The starting design is an antibody Fv that sits across a largely helical face of a CheY-like receiver protein from Phenylobacterium, with VH over the helices and VL on the adjoining loops.

Target sequence: MAAAARRVDPVRRILVVDDDEQLCELVTDILEDAGYEAHCIHNDRGAFSALSGVMAYAALVVDVNLGPGVTGFDVARFARQMRPTLPVLYVSGDSSEASFRAFGVPGSAFVEKPFPADELVRRLRLITGDNEA

Starting design: VH: EVQLQQSGAELVRPGSSVKISCKGSGYSSTKTLMNWVKQRPGQGLEWIGQILMIADIANYNGKFKGKATLTADKSSSTAYMQLSSLTSEDSAVYFCASRVFATDAYPEFWGQGTSVTVSS VL: DIVLTQSPASLTVSLGQRATISCRASESLSVFGESQLHWYQQKPGQPPKLLIYRASNLQSGIPARFSGSGSRTDFTLTINPVEADDVATYYCQQTLSREWTFGGGTKLEIK

Predicted starting complex, target first:
């Protein structure tokens, strides 16, 4: 891999949105072990603020259930308004496949809780095109 | 039925400020981005910026940073745009346009426009 | 900045004929299999009205004689047949970038 990777992928930062702080930290640890920089946000307003800002993200990882208010599907749709090319990976705990097919943004994927660490990373790499051949 | 009602025409002096309102009815503002568009006489459309109504978070076209300030009052479903340091270049019709970000639709509803005339 | 170039700047057609308006983008507008290009109609003294979203999707309440086509950088709005009510200026708009831009407009007249 002698190519000077694109400034060694300076945009490897993942925005992680989950109101469960312990799960958010677990996802952060998984992503950092895989070589990503993860930024954890615990509510919809924090997510809206981050997505409206100037910081670049390689992807959004968002829990479908964010408690009262908007859902992870809403956050992802907002994200695509602000950043139309942003890859999205949903994390869901219940009967998620039908909801994902109905409400997921184009080109997105999902993982169902509980998930193996390697499954989270594999799905993320697929939607970002960050595959090691 | 969704309607956006804008405040009335403004005749103002150079160097002053003006604040235009856009009040919505018939919809929930919780998942709404309110957009603002400028149109000078005989010219095309120019996007100024947008505001997320529920969180009062605004994003701007770089050309309008420092010129336009977007705010919202979600309790009254009203968005505001303030234009500062007015010059003749700011004489235009200004439109608000709502977009509900929880759907795939693009700006669904437009206000009637507010004419701003800057005269010496 | 993504530049949208519309052609022609003005267009005169007879009632019942086909009108074709072109919009060319300075870079591809395709993302996730869809183009972030939209068409608006504006009559004098009125706000713009959305006709077509994401290149080819007809907005609710818009007559089927309006259609959109194209992908990536080259897009077309077609009005067929043209009716008297279609006298207006037509704009394309891109939303691929956070800072949205509009084309310069195409004025349609009936002879």
């Amino acid at each position: 891999m002698a190519a000077a990777a694109r400034r060694v992928d300076p945009v490897r930062r993942i925005l992680v949105v989950d109101d469960d702080e312990q799960l958010c930290e677990l996802v952060t640890d998984i992503l950092e072990d895989a070589g990503y920089e993860a930024h954890c946000i615990h509510n919809d307003r924090g997510a809206f603020s981050a997505l409206s800002g100037v910081m670049a993200y390689a992807a959004l990882v968002v829990d479908v259930n964010l408690g009262p208010g908007v859902t992870g599907f809403d956050v992802a749709r907002f994200a695509r308004q602000m950043r139309p090319t942003l890859p999205v990976l949903y994390v869901s705990g219940d009967s998620s496949e039908a909801s994902f097919r109905a409400f997921g943004v184009p080109g997105s994927a999902f993982v169902e809780k509980p998930f193996p660490a390697d499954e989270l990373v594999r799905r993320l790499r697929l939607i970002t095109g960050d595959n090691e051949a | 039925e969704v309607q956006l009602q804008q405040s009335g025409a403004e005749l103002v002096r150079p160097g002053s400020s003006v604040k235009i309102s856009c009040k919505g009815s018939g919809y929930s503002s919780t998942k709404t981005l309110m957009n603002w568009v400028k149109q000078r006489p005989g010219q095309g459309l120019e996007w100024i910026g947008q505001i997320l109504m529920i969180a009062d978070i605004a994003n701007y076209n770089g050309k309008f940073k420092g010129k336009a300030t977007l705010t919202a009052d979600k309790s009254s479903s009203t968005a505001y745009m303030q234009l500062s340091s007015l010059t003749s270049e700011d004489s235009a019709v200004y439109f608000c346009a709502s977009r509900v970000f929880a759907t795939d639709a693009y700006p669904e509803f437009w206000g009637q426009g507010t004419s701003v005339t800057v005269s010496s | 900045d993504i530049v949208l170039t519309q052609s022609p700047a003005s267009l005169t057609v007879s009632l019942g004929q086909r009108a074709t308006i072109s919009c060319r983008a300075s870079e591809s507008l395709s993302v996730f299999g869809e183009s972030q290009l939209h068409w608006y109609q504006q009559k004098p003294g009125q706000p713009p009205k959305l006709l077509i979203y994401r290149a080819s999707n007809l907005q609710s309440g818009i007559p089927a004689r309006f259609s959109g086509s194209g992908s990536r950088t080259d897009f077309t709005l077609t009005i067929n047949p043209v009716e008297a009510d279609d006298v207006a200026t037509y704009y394309c708009q891109q939303t691929l970038s956070r800072e949205w831009t509009f084309g310069g407009g195409t004025k349609l007249e009936i002879k």

All structures and outcomes here come from computational prediction, and none has been confirmed by experiment. Residues are numbered sequentially along each chain, without an antibody numbering scheme.

At the centre of the site, VH Leu52 rests on the target's Phe48 and Phe78, VH Ile57 on Phe48 and Ser49, and VH Phe101 on Asp74 and Phe78. VH Leu33 lies against target Gln81 and Met82. Polar contacts surround this patch: VH Lys31 forms a salt bridge with target Asp74, VH Asp104 forms another with target Arg77, and VH Arg99 hydrogen-bonds to target Gln81. In the framework, VH Lys74 comes close to the like-charged target Arg45. VL Val31 and Phe32 meet the target loop around Thr85, while VL Arg98 reaches the target backbone at Ser52 and Gly53. This design is the current lead at the outset, and each mutant is built on and compared with the current lead.

The first mutant carries VL Q36Y, and the modelled interface deteriorates sharply. VL Gln36, in CDR-L1, has no consistent contact with the target, and with tyrosine there the antibody cannot be placed reliably. The change brings a larger, stiffer side chain near target Pro84, but it removes no identifiable interaction, so the contacts do not explain the loss.

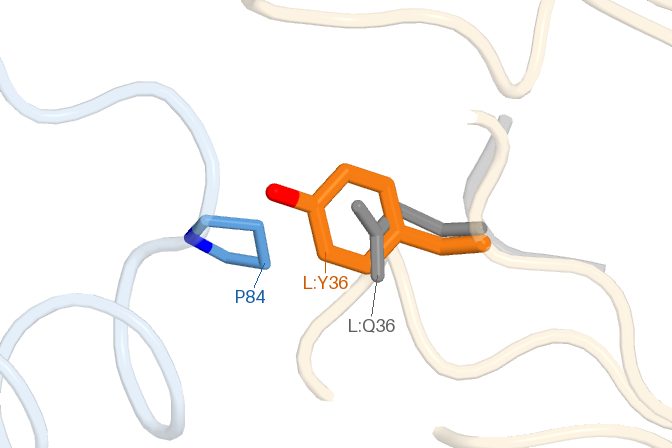
VL Q36Y is overlaid on the earlier design's pose near target Pro84, with the old side chain in gray, the new one in orange and the target in blue. The close-ups each come from a single predicted structure, whose polar contacts are dashed; the description keeps to bonds found in a majority of the models.

With VH K31Y + A102S, the modelled interface deteriorates greatly. VH Lys31 in CDR-H1 lies against target Asp74 and pairs with its charge, while VH Ala102 in CDR-H3 makes a backbone hydrogen bond to target Arg77. The mutant has no dependable pose. Tyrosine cannot replace a salt bridge, which is a plausible cause, though the serine's share cannot be separated out.

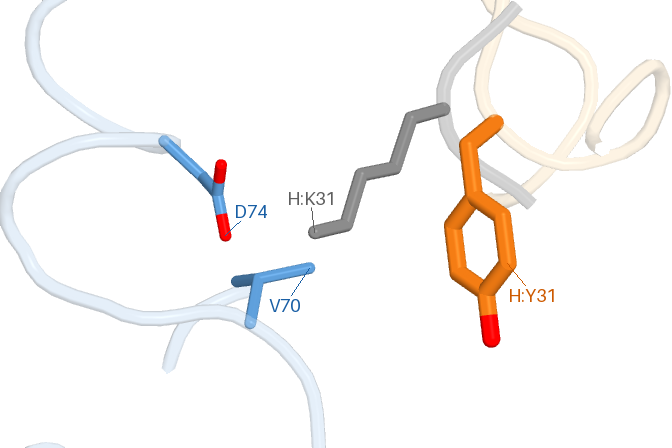
VH K31Y is laid onto the earlier design's pose beside target Val70 and Asp74.

VH Q50K + L52I causes a large deterioration of the modelled interface. Both positions are in CDR-H2, where Gln50 only grazes target Met82 and Leu52 sits on the rings of target Phe48 and Phe78. No trustworthy arrangement emerges after the changes. Isoleucine is as hydrophobic as leucine but branches closer to the backbone, so it may fit the rings less well, and lysine may bring an unpaired charge to a nonpolar surface. Either could be responsible.

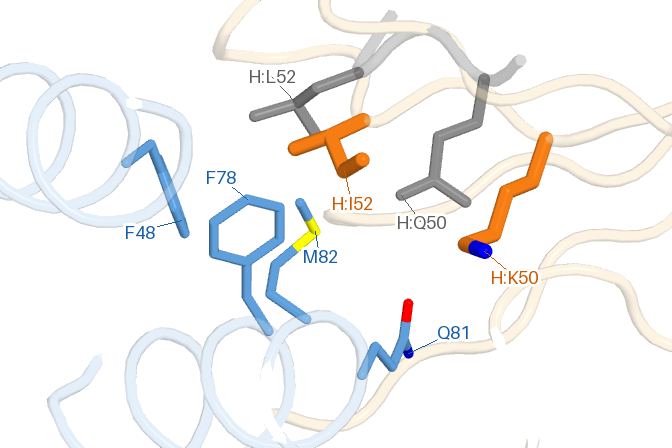
VH Q50K + L52I is shown with target Phe48, Phe78, Gln81 and Met82.

In CDR-L3, VL L96F + R98I leaves the modelled interface far worse. VL Leu96 has only a glancing contact with target Pro84 and Thr85, whereas VL Arg98 hydrogen-bonds to the backbone of target Ser52 and Gly53. An isoleucine side chain cannot donate such bonds, which may matter. However, the mutant's placement is uncertain, and this pair alone does not show which change does the harm.

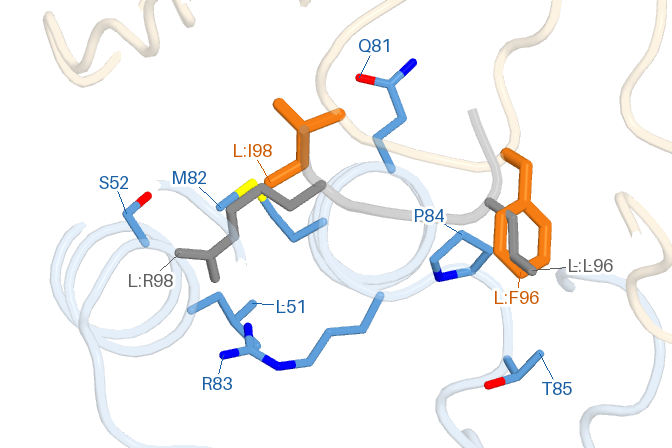
VL L96F + R98I appears among target residues including Ser52, Met82, Pro84 and Thr85.

The modelled interface deteriorates steeply under the single change VH A102R. The alanine's hydrogen bond to target Arg77 comes from its backbone, so another residue could in principle keep it, yet the mutant finds no convincing pose. A likely reason is that a long, positive side chain crowds and repels Arg77. Even a backbone contact can limit which side chains fit.

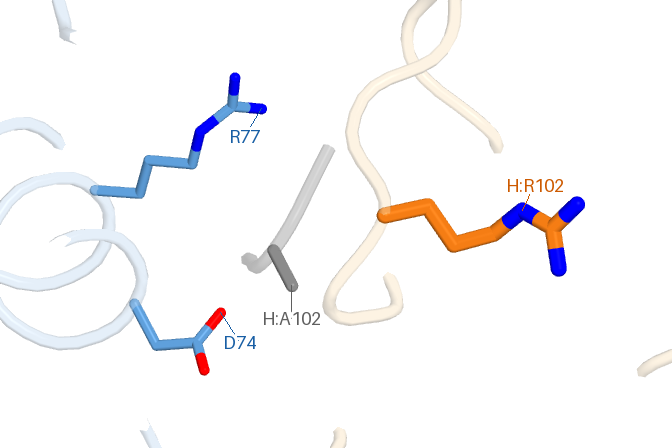
VH A102R is superimposed on the earlier design's pose with target Asp74 and Arg77.

VL F32N makes the modelled interface much worse. From CDR-L1, the phenylalanine spreads across target Arg80, Thr85, Pro106 and Gly107, touching stretches that lie far apart in sequence. With asparagine, the prediction no longer settles on a clear complex. A short polar amide probably cannot stand in for the broad, flat ring that covers this surface.

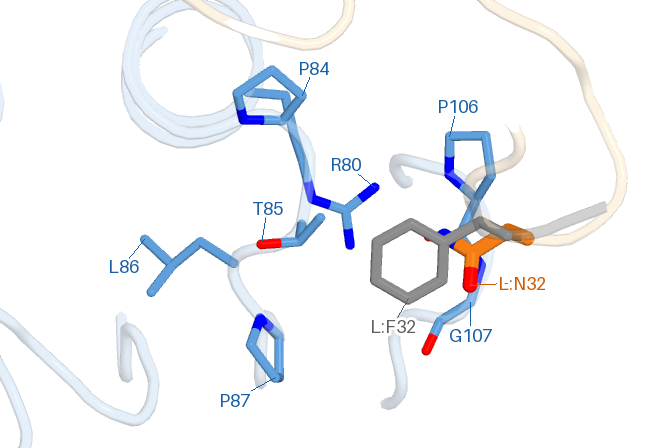
VL F32N is set on the earlier design's pose among target residues including Arg80, Thr85, Pro106 and Gly107.

Combining VH I57N + VL R98W brings a severe deterioration of the modelled interface. In the current lead, VH Ile57 in CDR-H2 leans on target Phe48 and Ser49, and VL Arg98 bonds to the nearby backbone of target Ser52 and Gly53. The new contacts are too uncertain to read. Asparagine offers Phe48 less nonpolar surface, and tryptophan is bulkier and less flexible than arginine, so both changes are suspects.

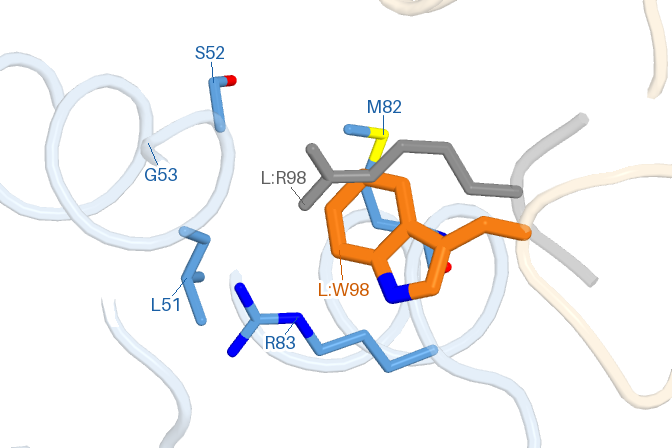
VL R98W is drawn with target Leu51, Ser52, Gly53, Met82 and Arg83.

When VH K31Q is made alone, the modelled interface deteriorates heavily. Glutamine keeps a flexible, polar side chain but gives up the charge that pairs with target Asp74, and the antibody loses its well-defined position. Together with the earlier mutant containing VH K31Y, this suggests that the salt bridge matters and that a neutral hydrogen-bond donor is a poor substitute.

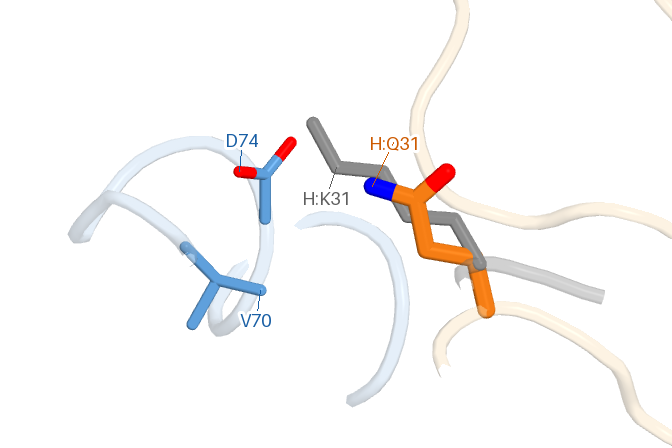
VH K31Q is shown next to target Val70 and Asp74.

For VH Q50N + VH F101Y + VL R98Q, the result is a far poorer modelled interface. The changes shorten the side chain that brushes target Met82, add a hydroxyl to the ring lying on target Asp74 and Phe78, and replace the arginine that reaches target Ser52 and Gly53. No reliable pose results. The hydroxyl may be hard to accommodate, or the glutamine may fall short of the target backbone, but no single change can be blamed.

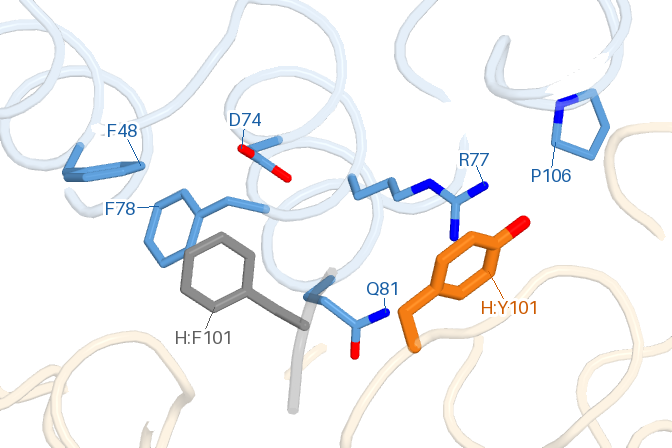
VH F101Y is overlaid on the earlier design's pose near target Phe48, Asp74, Arg77, Phe78 and Gln81.

A large deterioration of the modelled interface follows VL F32Y + L96F + R98I. This mutant repeats the earlier CDR-L3 pair and adds a hydroxyl to the ring that covers target Arg80, Thr85, Pro106 and Gly107. Its position on the target is unresolved. Because the pair already fares badly, the result shows that tyrosine does not rescue it and says little about tyrosine alone.

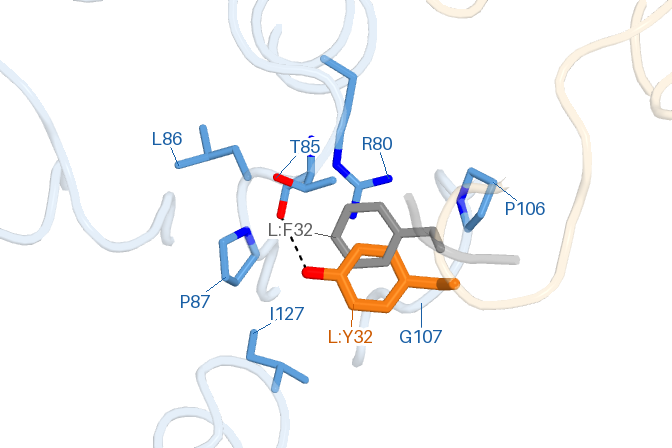
VL F32Y is seen with target residues including Arg80, Thr85, Pro106 and Gly107.

With VH F101V, the modelled interface deteriorates drastically. VH Phe101 extends from CDR-H3 to target Asp74 and Phe78, and the valine mutant cannot be positioned with any certainty. Valine is still hydrophobic, so the position probably depends on the reach and flat face of the ring as well as on its nonpolar character.

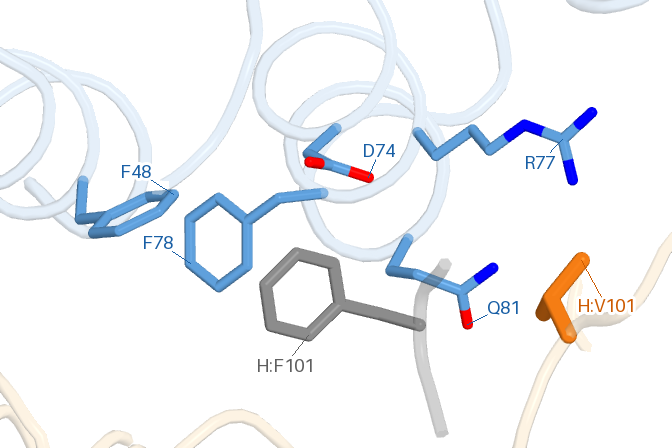
VH F101V is placed on the earlier design's pose with target Phe48, Asp74, Arg77, Phe78 and Gln81.

The next mutant carries VH I54L + VH A105D + VL Q36Y, and the modelled interface improves. In CDR-H2, Ile54 makes a backbone hydrogen bond to target Arg45, whereas its replacement, Leu54, lightly brushes target Asp44 and Phe48. VH position 105 in CDR-H3 has no consistent target contact as either alanine or aspartate. VL Tyr36 now rests on target Pro84, and VL Leu96 also closes onto that proline.

Aromatic rings often sit well against proline, so this packing may contribute. Yet VL Q36Y alone is very damaging, which means its effect depends on the accompanying changes in a way the contacts do not reveal. All three are carried forward in the current lead.

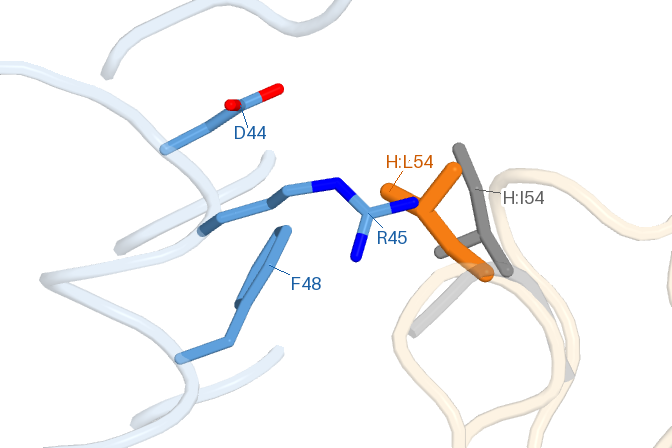
VH I54L is shown beside target Asp44, Arg45 and Phe48.

On this background, VH I57Q makes the modelled interface deteriorate sharply. The isoleucine lies against target Phe48 and Ser49, and the glutamine mutant yields no credible pose. This change isolates a position previously altered only in a pair. Both mutants with an amide here fare badly, which suggests that the edge of Phe48 needs a nonpolar neighbour.

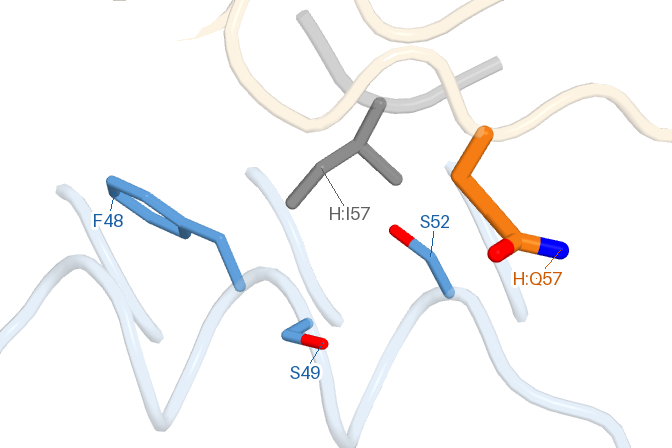
VH I57Q appears with target Phe48, Ser49 and Ser52.

VL Y36F + R98H leaves the modelled interface essentially unchanged. VL Phe36 does not keep the tyrosine's contact with target Pro84. VL His98 rests on target Met82, giving up the arginine's hydrogen bonds to target Ser52 and Gly53 but also ending its close approach to the positive target Arg83. Elsewhere, VL Val31 loses contact with target Pro84, and VL Phe32 with target Leu86. New packing and reduced repulsion may offset these losses, and arginine is evidently replaceable in this setting. Neither change is kept.

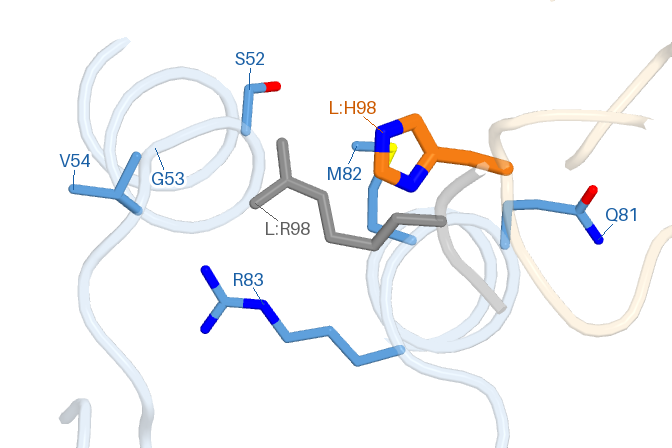
VL R98H is drawn among target residues including Ser52, Gly53, Met82 and Arg83.

When VL L96F is made alone, the modelled interface improves. The leucine lies on target Pro84, while the phenylalanine lies on the neighbouring Thr85, where its larger face may cover the loop better. The change joins the current lead. It also shifts suspicion toward VL R98I in the earlier mutants that contain both, although those are built on a different background.

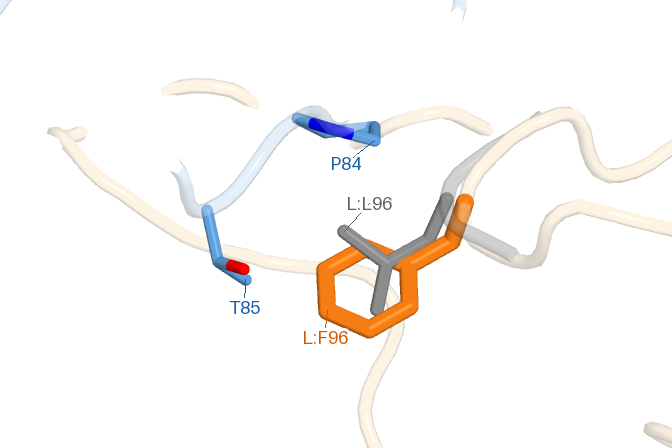
VL L96F is shown against target Pro84 and Thr85.

With VH L54Y + R99L, the modelled interface improves. In the current lead, VH Leu54 by now makes a backbone hydrogen bond to target Arg45 and rests on Phe48. VH Tyr54 lies against target Asp44, Arg45 and Phe48 and hydrogen-bonds to Asp44 and Arg45, plausibly because a ring with a polar tip suits this border between aromatic and charged surface. In CDR-H3, Leu99 trades the arginine's hydrogen bond to target Gln81 for packing against the same residue.

Elsewhere, the salt bridge from VH Asp104 to target Arg77 disappears, as does a contact between VL Glu34 and target Pro106, and VL Arg98 no longer sits close to target Arg83. The tyrosine shows the more obvious gain in contacts, but the credit belongs to the pair, and both changes are kept.

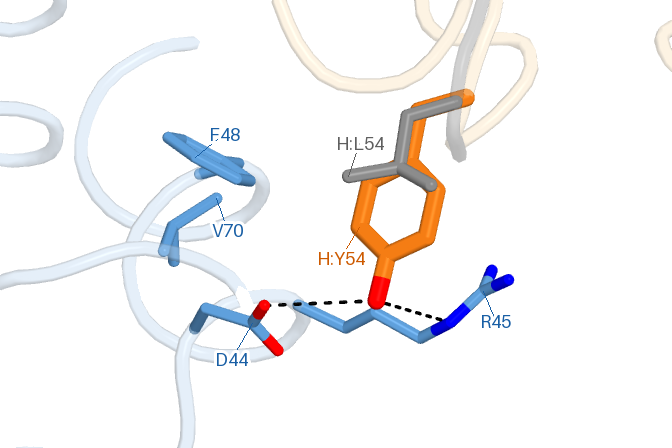
VH L54Y is shown with target Asp44, Arg45, Phe48 and Val70.

This mutant is the best design overall, with a confidently predicted interface that is greatly improved over the start. It differs from the starting design by VH I54Y + R99L + A105D and VL Q36Y + L96F.

Final design: VH: EVQLQQSGAELVRPGSSVKISCKGSGYSSTKTLMNWVKQRPGQGLEWIGQILMYADIANYNGKFKGKATLTADKSSSTAYMQLSSLTSEDSAVYFCASLVFATDDYPEFWGQGTSVTVSS VL: DIVLTQSPASLTVSLGQRATISCRASESLSVFGESYLHWYQQKPGQPPKLLIYRASNLQSGIPARFSGSGSRTDFTLTINPVEADDVATYYCQQTFSREWTFGGGTKLEIK

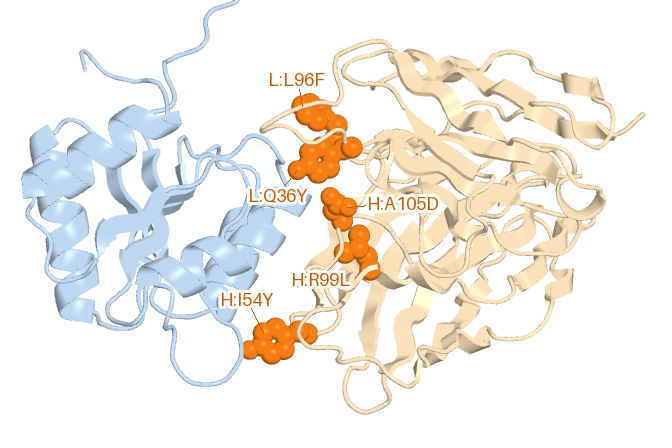
The whole final complex is shown with the target in pale blue, the binder in pale orange and the side chains that differ from the start as orange spheres.

Against this target, the predictions favor closely fitted nonpolar side chains over Phe48 and Phe78, supplied here by VH Leu52, Ile57 and Phe101. Around that core they favor a positive charge at VH 31 for target Asp74 and a small residue, alanine, at VH 102 beside target Arg77. Tyrosine at VH 54, facing target Asp44 and Arg45, is favored together with leucine at VH 99 on target Gln81. The target loops around Pro84, Thr85 and Pro106 suit aromatic rings at VL 32 and 96, and tyrosine at VL 36 is supported only alongside its accompanying VH changes.

The changes to avoid are neutralizing VH Lys31, shrinking VH Phe101 or VL Phe32, placing an amide at VH 57 and putting arginine at VH 102. VH Gln50 and Leu52 are best left alone, though the evidence there comes only from combined changes. At VL 98 the predictions support keeping arginine against the target backbone at Ser52 and Gly53: histidine is tolerated in one pairing, while every combination containing isoleucine, tryptophan or glutamine gives a much poorer modelled interface.